Mutating a minibinder against an FMN reductase

The binder covers a surface made mostly of loops, where charged and polar side chains lie beside a hydrophobic patch of leucine, phenylalanine and methionine. It belongs to an NAD(P)H-dependent FMN reductase from the Terrabacteria group, and the 77-residue binder meets it mainly with helices 2 and 3.

Target sequence: MSKLNIGIILGSTRQGRLSPQVGEWVKKVADGRNDANYEIVDIVDYKLPFFGEADATEQAKAWNEKLFALDGFVFIAQEYNHSITGALKNAIDYAREAWNNKAAGIVSYGSVGGARAAEHLRGILGEVSVADVRVQVALSLFTDFENMSVFKPADLHLTNLNAMLDQVIAWSGALKTIR

Starting binder: SPFVDRMNAKIEVLRAEIAALARRPGANEELIVNMREGLDDLQEMMAEDPDGDRALYRKYLRVIQNAAADVRRKLDQ

Predicted structure:
Amino acid sequence: MSKLNIGIILGSTRQGRLSPQVGEWVKKVADGRNDANYEIVDIVDYKLPFFGEADATEQAKAWNEKLFALDGFVFIAQEYNHSITGALKNAIDYAREAWNNKAAGIVSYGSVGGARAAEHLRGILGEVSVADVRVQVALSLFTDFENMSVFKPADLHLTNLNAMLDQVIAWSGALKTIR
Amino acid sequence: SPFVDRMNAKIEVLRAEIAALARRPGANEELIVNMREGLDDLQEMMAEDPDGDRALYRKYLRVIQNAAADVRRKLDQ
């Protein structure tokens, strides 16, 4: 039985974005579990123009091929204006079938833990047939970052992160049986 | 609430400072967005619970003040 491939998707693209720091923390903890192959998937690397505004055939192909190779996801979701980033929504819109019948966990961050972004993302994931697991990690810009810029998570988040990853692995494995 | 009014006055001064930082070349775009969202959420917290944890409200304002000062220092280098 081959290990599942889980993509840790960085959901922001602006200068000074914090999602790489959060994603590296998730990958470090996840790699220590020895239960799946975990990979950082940075949407910046795929150079996806705003959907519909340019010929993006090669970019969309590369993005879809990456997503098809994954069995499940962990979204690193920053809250912008009560929701997820436009960049993350754009990346979601560039695929359909590649999302289907896979599980996801949400690691959100913002001044109130990215709670609104997480709730909006759950609705979006439902549209693309992704099973979002119940346990999530909510990171506060006030308390889990130094000067809102250097990621220093409280140790209490490790319990929820590992519980979330347990669910992602179990659900992604189950969903793989119907793909 | 006189406390909330004083906090909101400080927030508007800080919002203007952040706007000035945002116009400078090389400004950290994500940190600017995060500070603005933090101020908006702090104002909402206080509006919904004006008799709430005043020490916590002051702490959150200080976190944003420190972040803005750090942005300024890095831009001034």

Every structure and outcome here is computed, so the verdicts reflect predicted interfaces, not measured affinities. All mutations are in the binder, and each mutant is built on and compared with the template, the best design so far.

1. Problem: What follows from glutamine in place of Glu37 in helix 2 and serine in place of Asn66 in helix 3? Solution: The mutant ranks higher and becomes the template. Glu37 hydrogen-bonds to the backbone of target Asn81 but sits near the like-charged target Glu79; glutamine gives up both bond and charge. Ser66 hydrogen-bonds to target Asn147, which Asn66 only grazes. Relieved repulsion, the new bond or both may explain the gain.

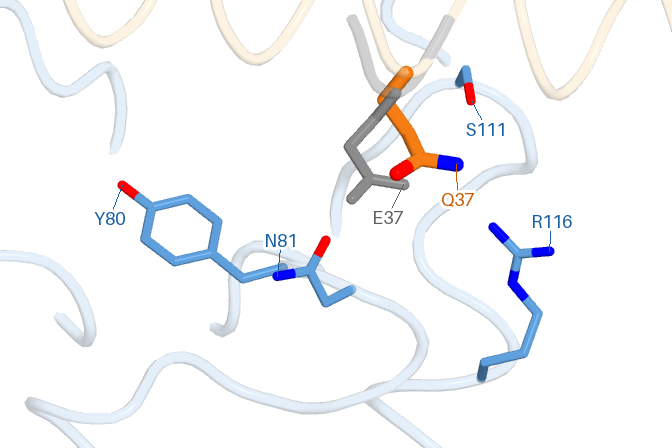
Glutamine in place of Glu37 near target Tyr80, Asn81, Ser111 and Arg116, with the old side chain gray, the new one orange and target residues blue. Only one of the repeated predictions is pictured each time, with dashes for its possible hydrogen bonds; a bond that most other predictions lack is treated as absent in the text.

2. Problem: Does methionine in place of Asp70, in helix 3, matter? Solution: The ranking is about level, and the template stays. Both side chains rest against target Asn147, which seems indifferent to the charge.

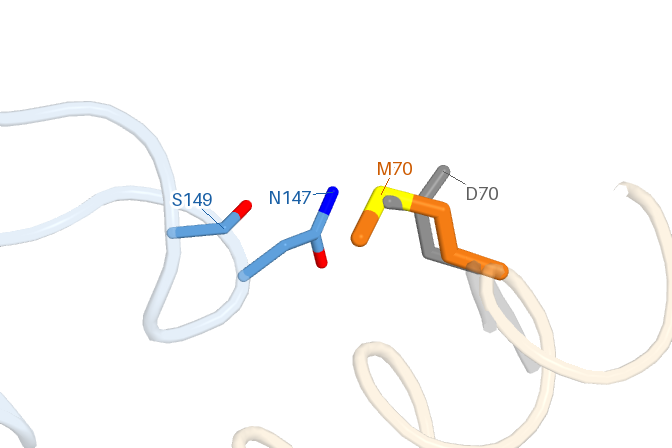
Methionine in place of Asp70, with target Asn147 and Ser149.

3. Problem: What about alanine in place of Gly38 in helix 2, with isoleucine in place of Val63 in helix 3? Solution: The calculation has no clear preference, so neither is kept. Ala38 packs against target Phe142, which glycine hardly reaches, and Ile63 retains valine's partners, target Phe142 and Met148. Binder Met35 gains target Met148, but binder Ala67 and Asp70 lose target Asn147, perhaps an even trade.

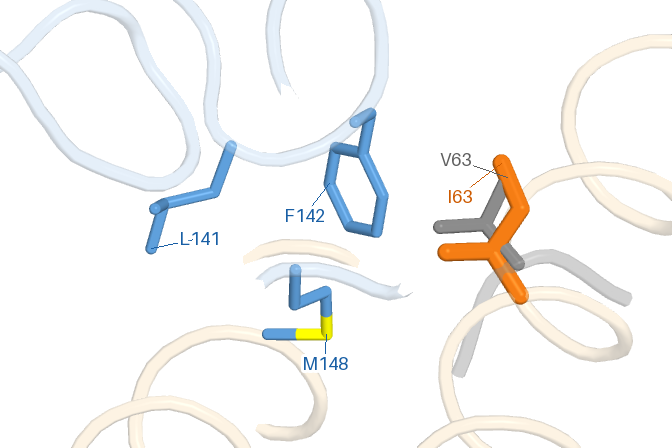
Isoleucine in place of Val63, with target Leu141, Phe142 and Met148.

4. Problem: How does the binder fare with valine in place of Ala27, in a loop, and arginine in place of Glu29, in helix 2? Solution: It ranks much the same, leaving the template unchanged. Ala27 brushes target Gln15, and Glu29 brushes target Arg14 and Gln15. Neither replacement holds a lasting contact, but there is apparently little to lose.

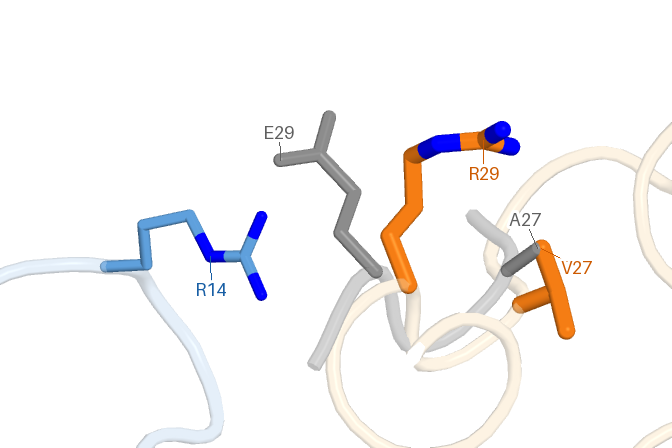
Arginine in place of Glu29 and valine in place of Ala27, with target Arg14.

5. Problem: What happens with valine in place of Gly38 and leucine in place of Arg73, in helix 3? Solution: The mutant ranks lower and is dropped. Val38 meets target Ser111, Leu141, Phe142 and Met148, far more than glycine does, yet binder Asp41 loses target Val112. Position 73 stays clear of the target. Branched valine may crowd the interface or suit the helix poorly, though its effect is not isolated.

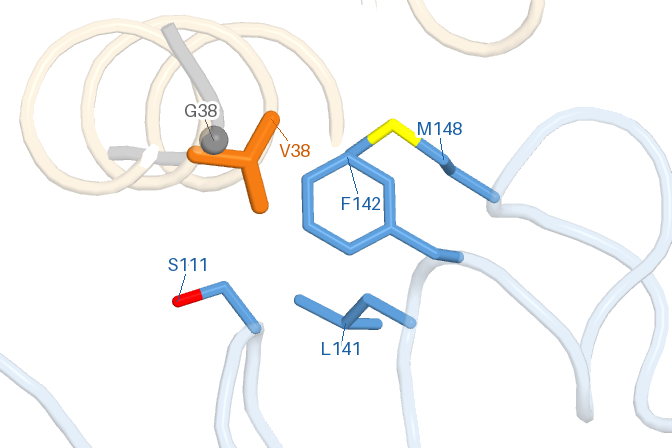
Valine in place of Gly38, with target Ser111, Leu141, Phe142 and Met148.

6. Problem: What does glutamate in place of Asp70 do? Solution: Predicted binding is about the same, and the template stands. The longer acid only skims target Asn147, where aspartate packs. A salt bridge appears between binder Glu29 and target Arg14, without evident net benefit.

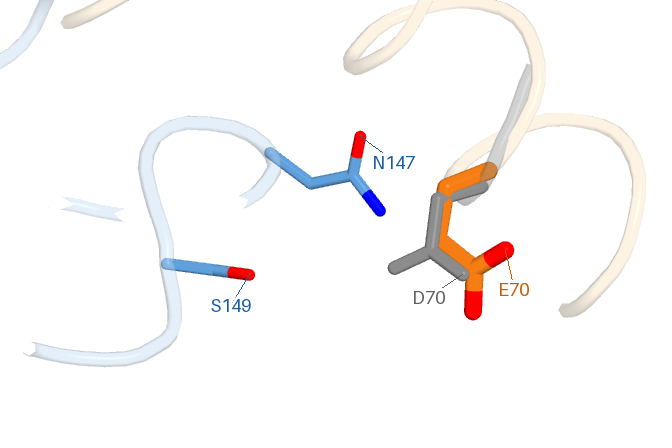
Glutamate in place of Asp70, with target Asn147 and Ser149.

7. Problem: What comes of lysine in place of Glu30, alanine in place of Leu31 and serine in place of Asp41, all in helix 2, plus valine in place of Ala67 in helix 3? Solution: The mutant is far less likely to bind, by the model, and is discarded. In the template, Glu30 hydrogen-bonds to target Gln78 and Tyr80, Asp41 forms a salt bridge with target Arg116, and Leu31 and Ala67 touch target Met148. The mutant finds no reliable placement, so its contacts are unknown. Losing both acids near target arginines is a plausible cause, but any of the four mutations could contribute.

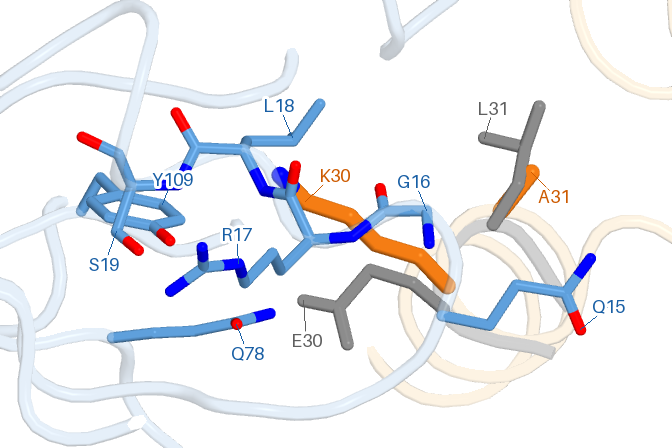
Lysine in place of Glu30 and alanine in place of Leu31, overlaid on the template's pose, with target Gln15 to Ser19, Gln78 and Tyr109.

8. Problem: What results from isoleucine in place of both Glu30 and Leu31, valine in place of Ile64 in helix 3, and glutamate in place of Asp70? Solution: The two designs rank about equally, and the template remains. Ile30 forfeits glutamate's hydrogen bonds but lies against target Arg14, Gly16 and Arg17. Ile31 shifts from target Met148 to Ser149, Val64 shifts from target Phe142 to Met148, and Glu70 keeps target Asn147. In this company, at least, Glu30 is replaceable.

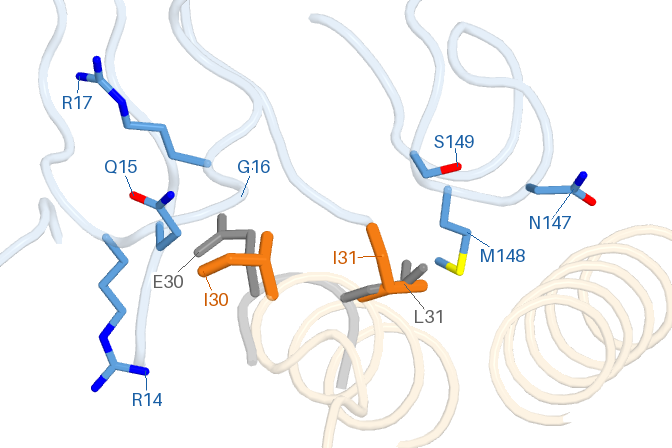
Isoleucine in place of Glu30 and Leu31, with target Arg14 to Arg17 and Asn147 to Ser149.

9. Problem: What does alanine in place of Gly38 do alone? Solution: It is favored by the calculation and enters the template. The added methyl packs against target Phe142, binder Met35 reaches target Met148, and binder Glu29 pairs with target Arg14. Alanine probably fills a small gap while steadying the helix. By comparison, Ile63 seems to cancel this gain in mutant 3.

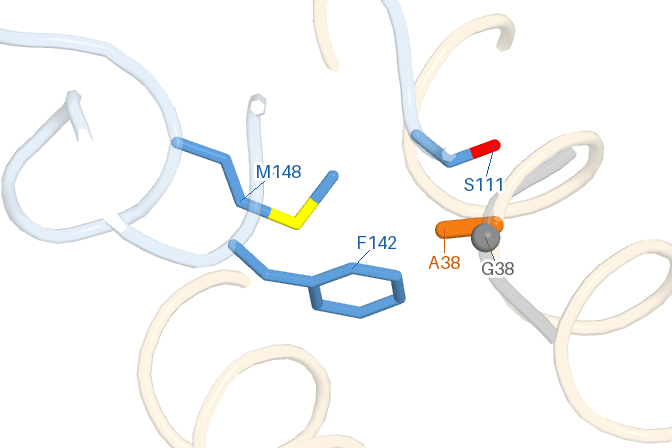
Alanine in place of Gly38, with target Ser111, Phe142 and Met148.

10. Problem: With Ala38 present, what is the effect of methionine in place of Asp70? Solution: The rank again hardly moves, and aspartate stays. Methionine simply takes over the contact with target Asn147.

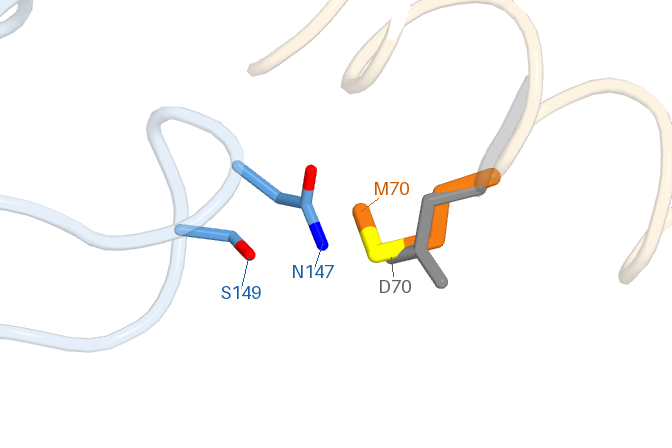
Methionine in place of Asp70, beside target Asn147 and Ser149.

11. Problem: What if we combine aspartate in place of loop residue Asn28, arginine in place of Leu31, leucine in place of Asn34 in helix 2, and methionine in place of Asp70? Solution: The mutant is predicted to bind more tightly, and all four carry forward. Arg31 keeps leucine's contact with target Met148 and adds hydrogen bonds to the backbones of target Gly16 and Met148, bridging two loops. Leu34 trades a hydrogen bond to target Gln78 for packing on Met148, while keeping Leu141. Met70 adds target Ser149, and Asp28 loses asparagine's faint contacts. Since Met70 alone is neutral, positions 31 and 34 are likelier contributors, though neither is tested separately.

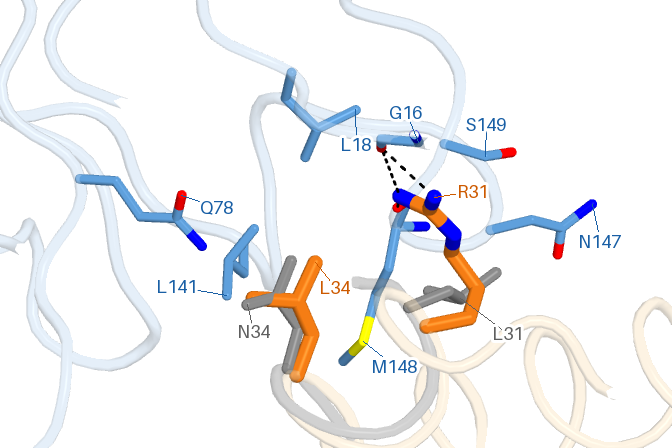
Arginine in place of Leu31 and leucine in place of Asn34, with target Gly16, Leu18, Gln78, Leu141 and Asn147 to Ser149.

12. Problem: How does isoleucine in place of Tyr60, in helix 3, compare? Solution: It ranks worse, so tyrosine stays. Both touch target Phe142, but binder Arg31 and Leu34 no longer pack against target Met148. The broad aromatic ring may seat the binder in a way isoleucine cannot.

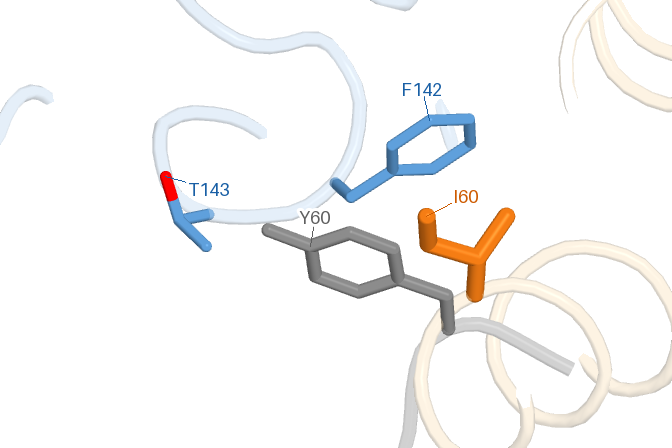
Isoleucine in place of Tyr60, with target Phe142 and Thr143.

13. Problem: What follows from arginine in place of Gln37, serine in place of Val63, leucine in place of Ile64 and aspartate in place of Ser66? Solution: The calculation disfavors the set, and none is kept. Arg37 gains a hydrogen bond to target Asn81, Ser63 gains one to the backbone of target Phe142, and Leu64 adds target Met148. However, Asp66 loses serine's bond to target Asn147. That loss, or a polar group replacing valine beside Phe142, may outweigh the gains.

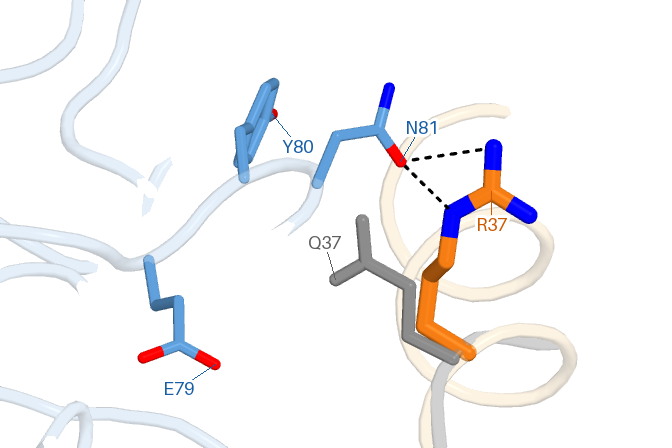
Arginine in place of Gln37, with target Glu79, Tyr80 and Asn81.

14. Problem: What about valine in place of Met35, in helix 2, with alanine in place of Ser66? Solution: Predicted binding is weaker, and the template holds. Position 35 only grazes target Met148 either way, while alanine lacks the hydroxyl that bonds to target Asn147. That bond is the visible loss, although Val35 could also disturb the helix.

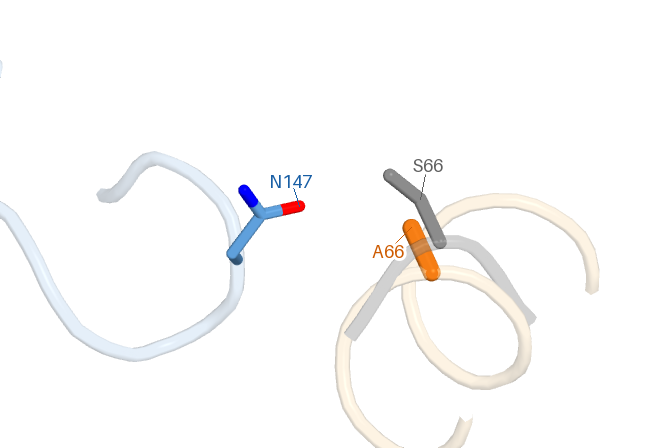
Alanine in place of Ser66, with target Asn147.

15. Problem: What happens with threonine in place of Val63 and methionine in place of Ile64? Solution: This mutant ranks lower and is set aside. Both positions keep target Phe142, with Thr63 adding a hydrogen bond to its backbone and Met64 reaching target Met148. Binder Leu34, however, loses Met148. As in mutant 13, a hydroxyl at 63 may suit this hydrophobic patch poorly, but position 64 changes in both.

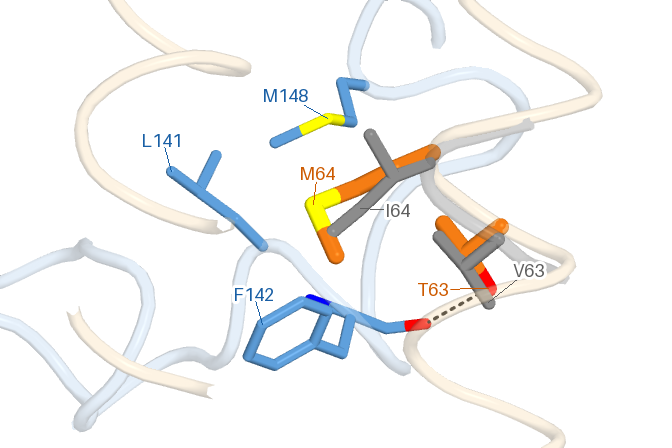
Threonine in place of Val63 and methionine in place of Ile64, with target Leu141, Phe142 and Met148.

16. Problem: What comes of serine in place of Glu30, tyrosine in place of Val33 in helix 2, threonine in place of Asp41 and leucine in place of Tyr60? Solution: By the model, the mutant is less likely to bind, and it is not kept. Ser30 bonds to the backbone of target Gln15 but surrenders glutamate's links to target Arg14, Gln78 and Tyr80. Thr41 keeps target Ser111 but loses Val112 and the Arg116 salt bridge. Tyr33 stays on target Tyr80 and adds a bond to the Asn81 backbone, while Leu60 stays on target Phe142. The missing salt bridges and the missing ring at 60 are all plausible causes.

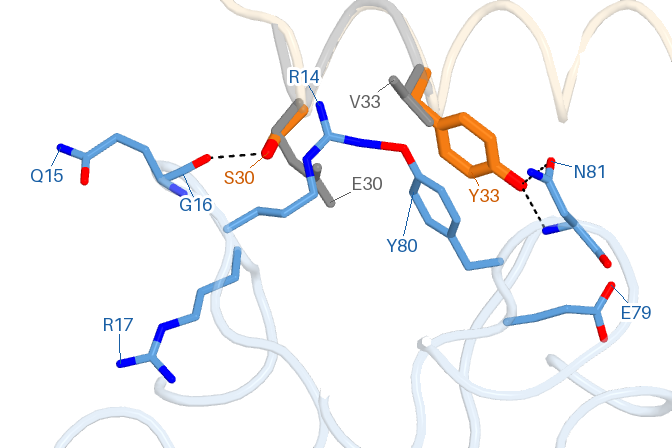
Serine in place of Glu30 and tyrosine in place of Val33, with target Arg14 to Arg17 and Glu79 to Asn81.

The best design is mutant 11, which ranks far higher than the start and has a confidently predicted interface. Its new residues are Asp28, Arg31, Leu34, Gln37, Ala38, Ser66 and Met70.

Final binder: SPFVDRMNAKIEVLRAEIAALARRPGADEERIVLMRQALDDLQEMMAEDPDGDRALYRKYLRVIQSAAAMVRRKLDQ

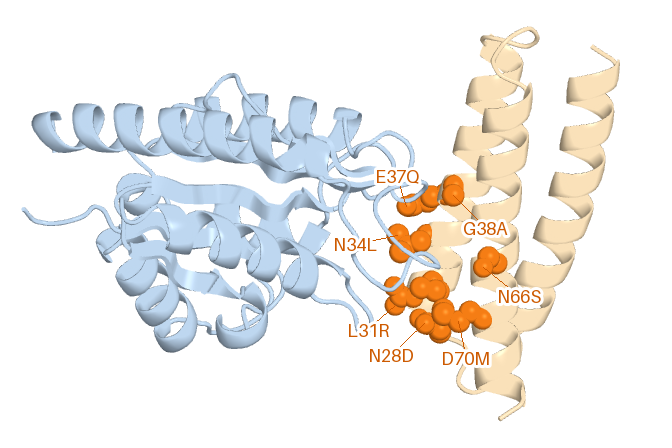
The final complex, with the target pale blue, the binder pale orange and side chains that differ from the start as orange spheres.

What does this target want? The predictions favor hydrophobic cover for target Leu141, Phe142 and Met148, supplied by binder Leu34, Ala38, Met45, Tyr60, Val63, Ile64 and Ala67, with binder Val33 against target Tyr80. Single mutations support alanine over glycine at 38 and tyrosine over isoleucine at 60.

The polar preferences come from combined mutations and are less certain. They are binder Asp41 for target Arg116, a neutral residue at 37 near target Glu79, Ser66 for target Asn147, and Arg31 to bridge the target's loops. Binder Glu30 suits target Arg14, Gln78 and Tyr80, although isoleucine is tolerated in one combination, and position 70 is permissive. The calculations argue against removing both acids at 30 and 41, and more tentatively against valine at 38, a hydroxyl at 63 or losing the hydroxyl at 66.